Interviewer: A tryptophan near the start of the chain marks this site on an Smr domain-containing protein from Sphingomonadales.

The target sequence is: MDGTWERRIRGGNINPDMSIDLHGHSLSAAHARLNQALASAVMNQARVLLVVTGKPPKTAEKSGSSRRGAIRGEIGHWLETSPHAHRIASVRIAHPRHGGDGALYVILRRAK

The starting design, an 84-residue minibinder, is: SKKTDKSFDKSMQMVSVLLDKMEEVEEKIKKNPSEKDKKILKEAKKLIKKAGSLYDKVYANPSPKLFKKIKKFEKKVFKFLKNN

The two are predicted to dock like this:
Amino acid sequence: MDGTWERRIRGGNINPDMSIDLHGHSLSAAHARLNQALASAVMNQARVLLVVTGKPPKTAEKSGSSRRGAIRGEIGHWLETSPHAHRIASVRIAHPRHGGDGALYVILRRAK
Amino acid sequence: SKKTDKSFDKSMQMVSVLLDKMEEVEEKIKKNPSEKDKKILKEAKKLIKKAGSLYDKVYANPSPKLFKKIKKFEKKVFKFLKNN
């Protein structure tokens, strides 16, 4: 472990290594885009992938709600069932400057 | 707030650094298995989980007590990284 880690923690701002915007797409298109982005992030040894999804629906809505709300509702399942699921260390709501609850940080383990 | 933003950024950077350490230790275990390194790996995983939990709380409901908890946790992470 080099000695720069202390400076990173004390003074670094989080900045995603890669990002993908899924909002405005059909569920199937968003799912395909996510899979492609995950594969690319893994290949590029990215640590933080920002996934913009759109905000979750305010109500417990089920039948064919807006694509933004539906994508946000499905993304946890998509990440858990991904071929790259073993590379996902953490999934967190993004900082408001990166989209808040309309986006997620997908934090990745790097390949061995 | 600016205090919340800093705690958020620190938590994310702590997770990133802990992942770097965990991956370094995993490589050492692969080459030369040792119980010491396995314990370091286990502790790193525990700290990453705790950092995530604290981050969620900062996002949801920042408070002075929470920032004090975060400061204590940061010291624990720094000690772990310095010693391992």
């Amino acid at each position: 472990m080099d000695g720069t880690w202390e400076r990173r923690i004390r003074g670094g701002n989080i900045n995603p290594d890669m990002s993908i915007d899924l909002h405005g797409h059909s569920l199937s298109a968003a799912h395909a885009r996510l899979n492609q982005a995950l594969a690319s992030a893994v290949m590029n040894q990215a640590r933080v992938l920002l996934v913009v999804t759109g905000k979750p629906p305010k109500t417990a809505e089920k039948s064919g709600s807006s694509r933004r709300g539906a994508i946000r509702g499905e993304i946890g399942h998509w990440l858990e069932t991904s071929p790259h699921a073993h590379r996902i260390a953490s999934v967190r709501i993004a900082h408001p400057r990166h989209g808040g609850d309309g986006a997620l940080y997908v934090i990745l383990r790097r390949a061995k | 707030s600016k205090k919340t933003d800093k705690s958020f950024d620190k938590s994310m950077q702590m997770v990133s650094v802990l992942l770097d350490k965990m991956e370094e230790v995993e490589e050492k275990i692969k080459k030369n298995p040792s119980e010491k390194d396995k314990k370091i790996l286990k502790e790193a995983k525990k700290l990453i989980k705790k950092a995530g939990s604290l981050y969620d709380k900062v996002y949801a409901n920042p408070s002075p007590k929470l920032f004090k908890k975060i400061k204590k946790f940061e010291k624990k992470v720094f000690k772990f990284l310095k010693n391992n």

How do they meet?

Designer: The binder's first helix runs across the site, its second touches the edge, and its third covers that tryptophan, target W5. The structures and binding outcomes are all computed, and none is measured. Each step makes a substitution in the reference, the best design so far, and is compared with it.

Interviewer: Binder G52, in the second helix, grazes target R92. Does G to N at position 52 weaken the interaction?

Designer: No, the predicted interaction is essentially unaffected, so the reference stays. The asparagine hydrogen-bonds to target S90 and the A89 backbone, but binder D5 and F8 lose contacts around target H95, perhaps cancelling the gain.

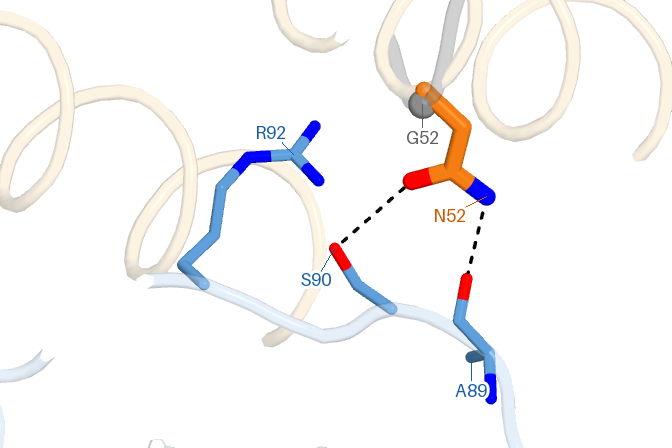
G to N at position 52, with the old side chain gray, the new one orange, and target A89, S90 and R92 blue. Each close-up shows one of several predicted models, with close polar atoms joined by dashes; the text goes by what most predictions agree on, which may be fewer bonds.

Interviewer: In the first helix, binder D9 touches target N13 and forms a salt bridge with R97. Does D to Q at position 9 weaken binding?

Designer: Yes, it is predicted to. Glutamine rests against target G12 and I14, but a neutral amide cannot keep the salt bridge, which probably explains the loss.

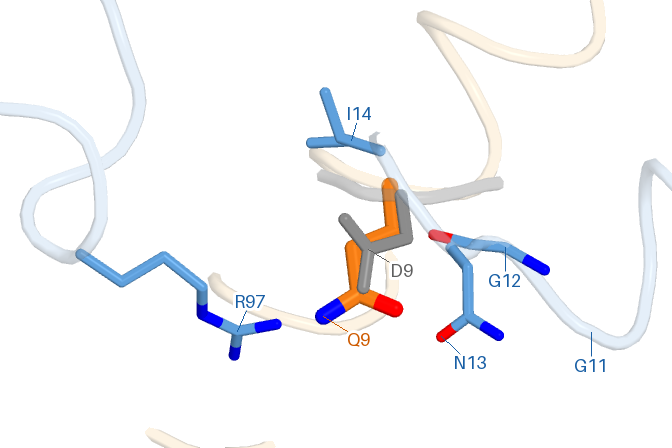
D to Q at position 9, with target G12, N13, I14 and R97.

Interviewer: Farther along that helix, binder K30 brushes target K112. With K to E at position 30, does the binder hold on more tightly?

Designer: Seemingly not; its modelled grip stays similar. The glutamate finds no lasting partner, so the charge here appears to matter little.

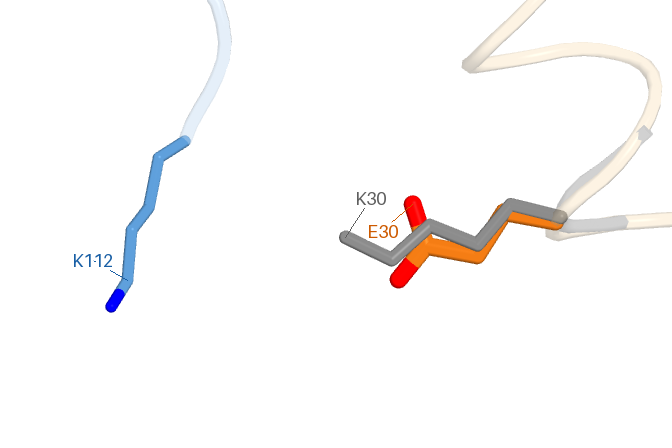
K to E at position 30, with target K112.

Interviewer: Binder Y59, in the second helix, leans on target I93 and hydrogen-bonds to the D101 backbone. Does Y to L at position 59 weaken the interaction?

Designer: No, the computed interaction hardly changes. Leucine makes no stable contact with the target, which suggests that the tyrosine's contacts are dispensable, though the reference keeps it.

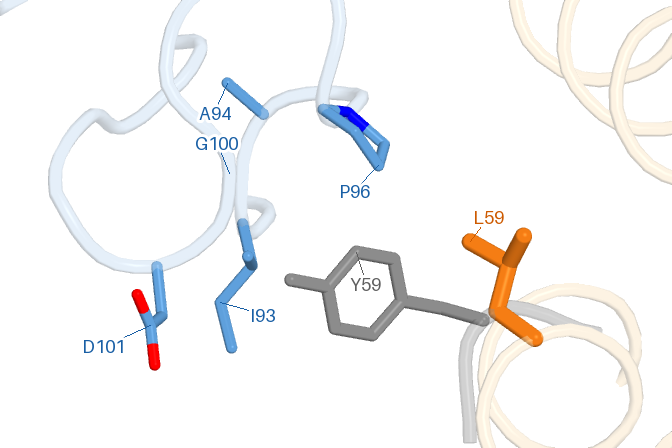
Y to L at position 59, with target I93 and D101.

Interviewer: Binder K82, in the third helix, lies against target W5. Does K to A at position 82 weaken binding?

Designer: No, predicted binding looks unaffected. Alanine scarcely reaches the ring, so the lysine's packing probably adds little.

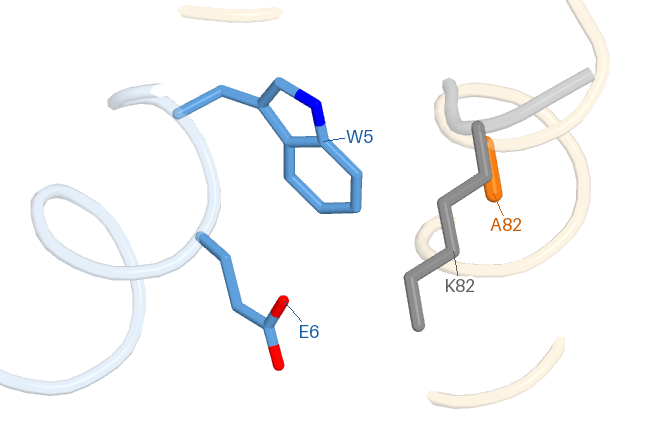
K to A at position 82, with target W5 and E6.

Interviewer: Binder Q13, in the first helix, rests on target R8 and I9. Does Q to N at position 13 give a tighter hold?

Designer: Seemingly yes; predicted binding improves, and this becomes the reference. The asparagine still touches target R8 and hydrogen-bonds to the backbones of R8 and G12. Being a carbon shorter probably puts its amide where the main chain can meet it. Elsewhere, the binder's G52 backbone gains a hydrogen bond to target R92, and binder Y55 gains one to the target's H95 backbone.

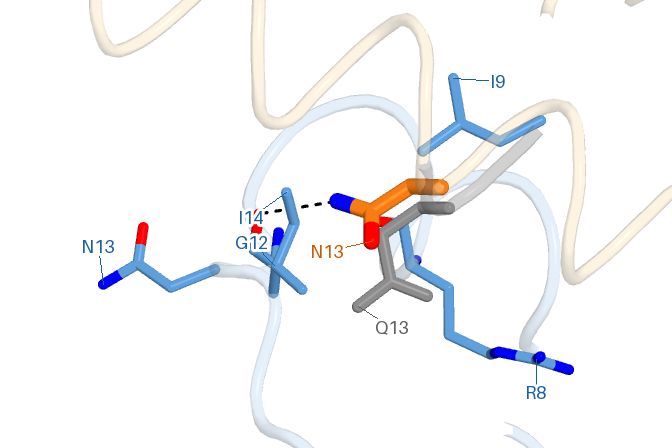
Q to N at position 13, with target R8, I9 and G12.

Interviewer: Binder E23, in the first helix, pairs with target R47, touches R110 and hydrogen-bonds to its backbone. Does E to Y at position 23 weaken the interaction?

Designer: Yes, it greatly weakens the predicted interaction. Tyrosine lies against target R109, but the salt bridge and backbone bond are gone. This arginine-rich patch seems to need a carboxylate here.

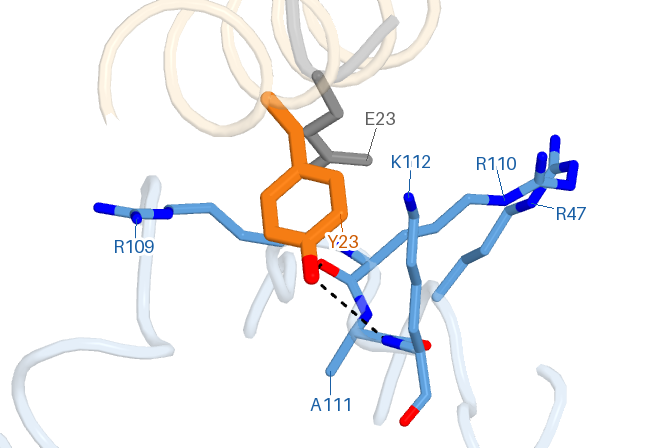
E to Y at position 23, with target R47, R109 and R110.

Interviewer: Binder F78, in the third helix, covers target W5, E6, I9 and R10. Does F to L at position 78 weaken binding?

Designer: No, binding looks unchanged in the prediction. Leucine still meets target E6 and I9, so a smaller hydrophobic side chain apparently suffices. The reference keeps phenylalanine.

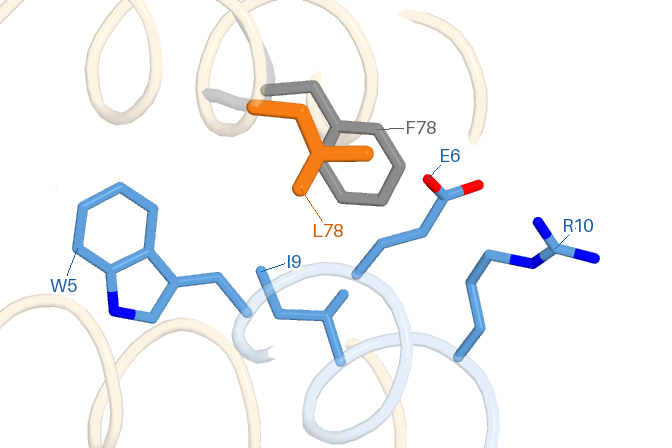
F to L at position 78, with target W5, E6, I9 and R10.

Interviewer: Binder D9 now touches target N13 and I14, hydrogen-bonds to the I14 backbone and pairs with R97. Does D to Y at position 9 tighten the hold?

Designer: Seemingly not; the predicted grip loosens. Tyrosine spreads over target G12, N13, I14 and H95 and hydrogen-bonds to H95 and R97. That apparently cannot replace the negative charge, and binder N13 also loses its bond to target G12.

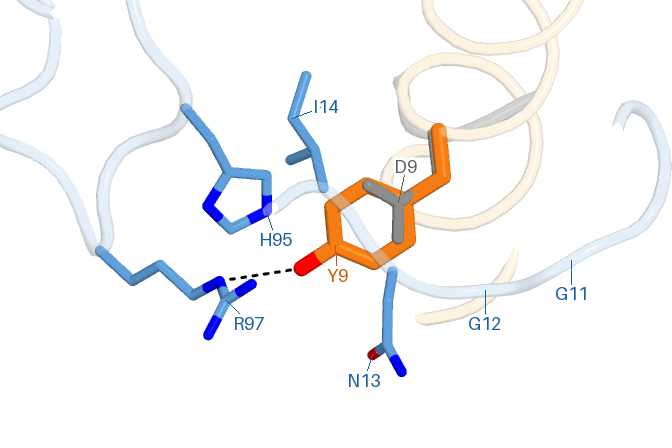
D to Y at position 9, with target G12, N13, I14, H95 and R97.

Interviewer: Binder V17, midway along the first helix, nestles against target W5, R8 and I9. Does V to Q at position 17 weaken the interaction?

Designer: Yes, the modelled interaction is far weaker. Glutamine hydrogen-bonds to the target's R8 backbone but gives up the packing, while binder N13 and S16 lose their bonds to that arginine. A longer, polar side chain probably fits this largely nonpolar spot poorly.

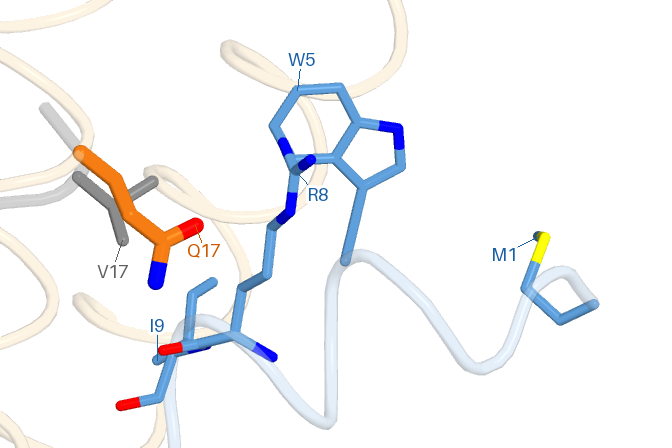
V to Q at position 17, with target W5, R8 and I9.

Interviewer: Nearby, binder L19 sits against target R47 and A89. Does L to V at position 19 weaken binding?

Designer: Yes, predicted binding falls sharply. Valine touches the same residues, so its own contacts don't explain the drop. The lost salt bridge between binder D20 and target R110 may contribute, as may valine's lower tendency to form helices.

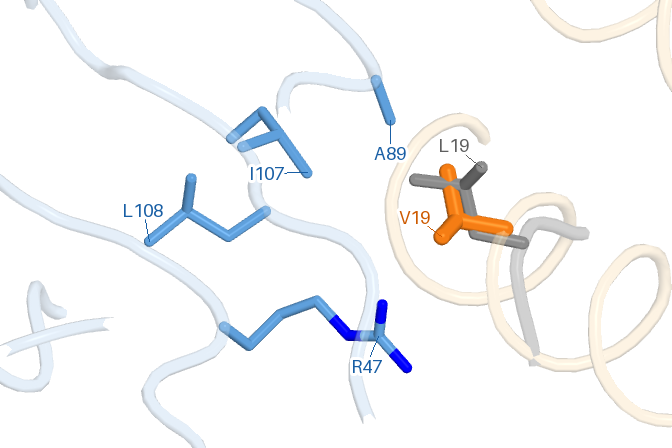
L to V at position 19, with target R47, A89 and I107.

Interviewer: Take that same leucine against target R47 and A89. Does L to P at position 19 make the binder hold more tightly?

Designer: Seemingly not; its computed grip is far looser. Proline only skims target A89, and binder D9 and S16 lose hydrogen bonds to the target. Lacking a backbone amide hydrogen, proline probably disturbs the helix as well as the packing.

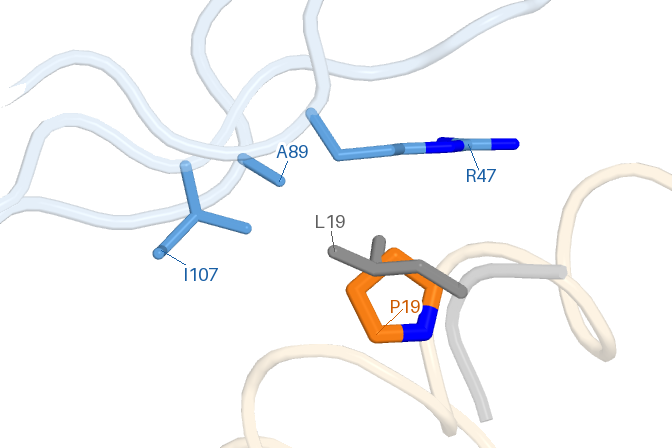
L to P at position 19, with target R47, A89 and I107.

Interviewer: In the current reference, binder K82 only grazes target W5. Does K to S at position 82 weaken the interaction?

Designer: No, the predicted interaction is much the same. Serine likewise hardly reaches the tryptophan, and as with alanine, little seems to depend on this side chain.

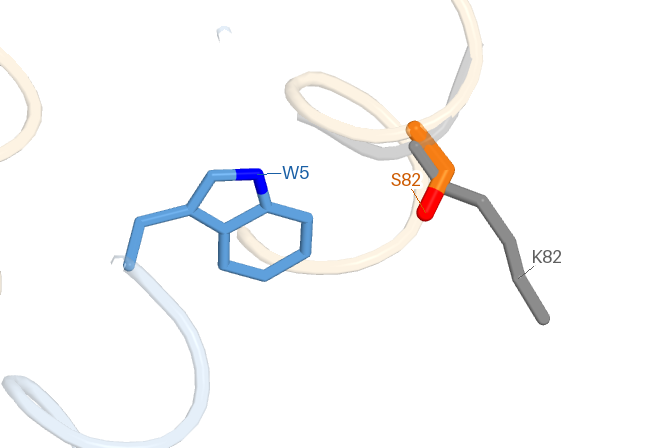
K to S at position 82, with target W5.

Interviewer: Back to binder D9, set against target N13 and I14 and paired with R97. Does D to V at position 9 weaken binding?

Designer: Yes, in the prediction it does. Valine still touches target N13 and I14 but makes neither the backbone hydrogen bond nor the salt bridge. Glutamine, tyrosine and valine all remove the charge, the likeliest shared cause.

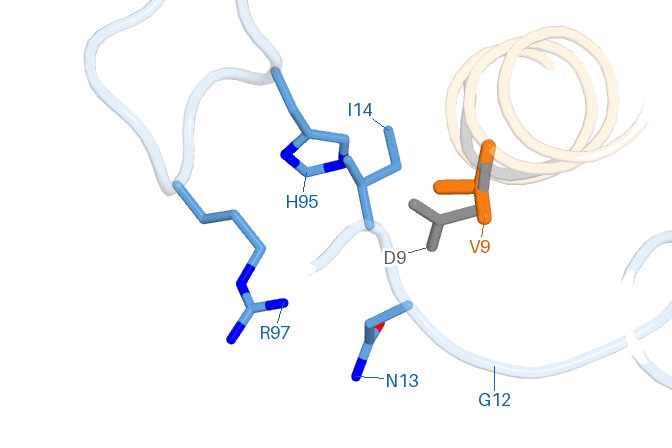
D to V at position 9, with target N13, I14 and R97.

Interviewer: Binder S16, in the first helix, hydrogen-bonds to target R8. Does S to L at position 16 give a firmer hold?

Designer: Seemingly yes; the modelled grip tightens, and this becomes the reference, with binder N13 carried along. Leucine gives up the hydrogen bond and settles against target R47, V48 and I107. Covering that hydrophobic patch on the strands is probably worth more than the serine's bond.

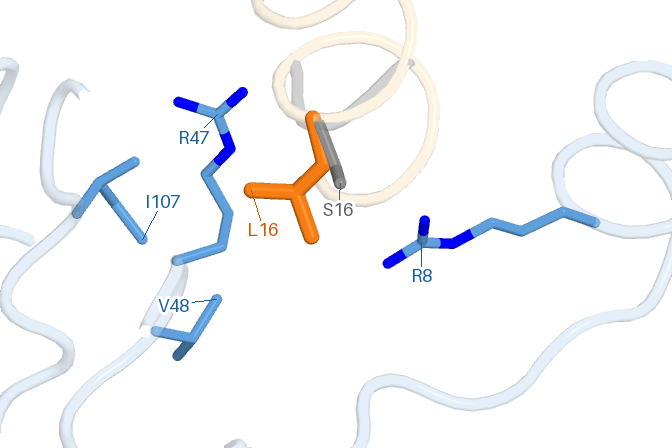
S to L at position 16, with target R8, R47, V48 and I107.

Interviewer: Binder E26, late in the first helix, forms a salt bridge with target R109. Does E to Q at position 26 weaken the interaction?

Designer: No, the computed interaction is essentially unaffected. Glutamine has no steady partner, and binder M22 and E23 also let go of target R109, so that arginine appears to contribute little.

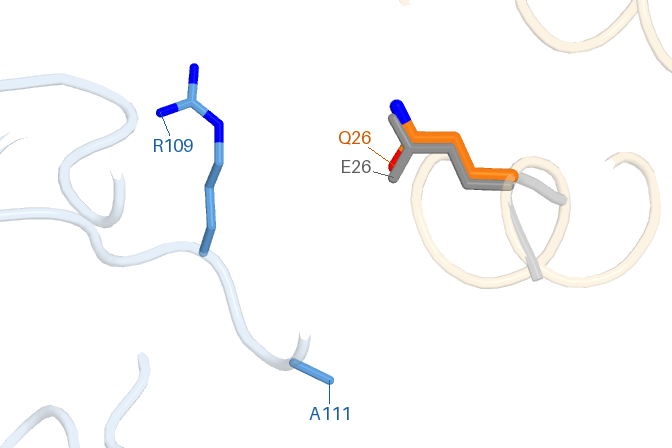
E to Q at position 26, with target R109 and A111.

Interviewer: Binder M12, in the first helix, lies against target I14 and R92. Does M to Q at position 12 weaken binding?

Designer: Yes, the predicted loss is large. Glutamine keeps the contact with target I14 but not R92, which also loses its bond to the binder's G52 backbone. The side chains are similar in size, so polarity is the likely problem.

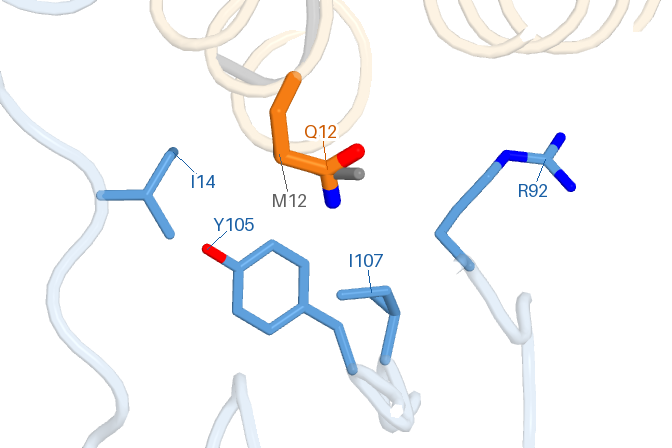
M to Q at position 12, with target I14, R92, Y105 and I107.

Interviewer: Which design comes out best overall?

Designer: The one carrying Q to N at position 13 and S to L at position 16. Its predicted binding is far better than the starting design's, and its interface is modelled with confidence.

Its sequence is: SKKTDKSFDKSMNMVLVLLDKMEEVEEKIKKNPSEKDKKILKEAKKLIKKAGSLYDKVYANPSPKLFKKIKKFEKKVFKFLKNN

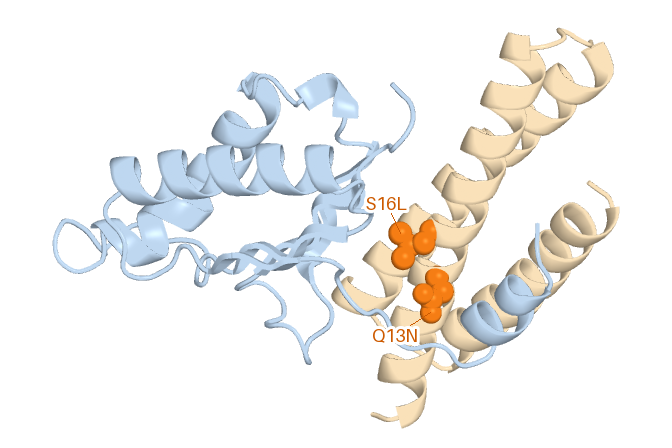
The final complex, with the target pale blue, the binder pale orange, and the changed binder side chains N13 and L16 as orange spheres.

Interviewer: What does this target want from a binder?

Designer: The predictions favor an interface carried by the binder's first helix, with a hydrophobic middle and an acid on either side. In the middle, binder M12 meets target I14 and R92, binder L16 meets target V48 and I107, binder V17 meets target W5 and I9, and binder L19 meets target R47. The acids are binder D9, facing target R97, and binder E23, facing target R47. A short amide at position 13 suits the target's backbone at R8 and G12.

Binder positions 26, 30, 52, 59, 78 and 82 tolerate the substitutions tried, without predicted gain. The predictions argue against removing the charge at 9 or 23, putting polar glutamine at 12 or 17, or replacing the leucine at 19 with valine or proline.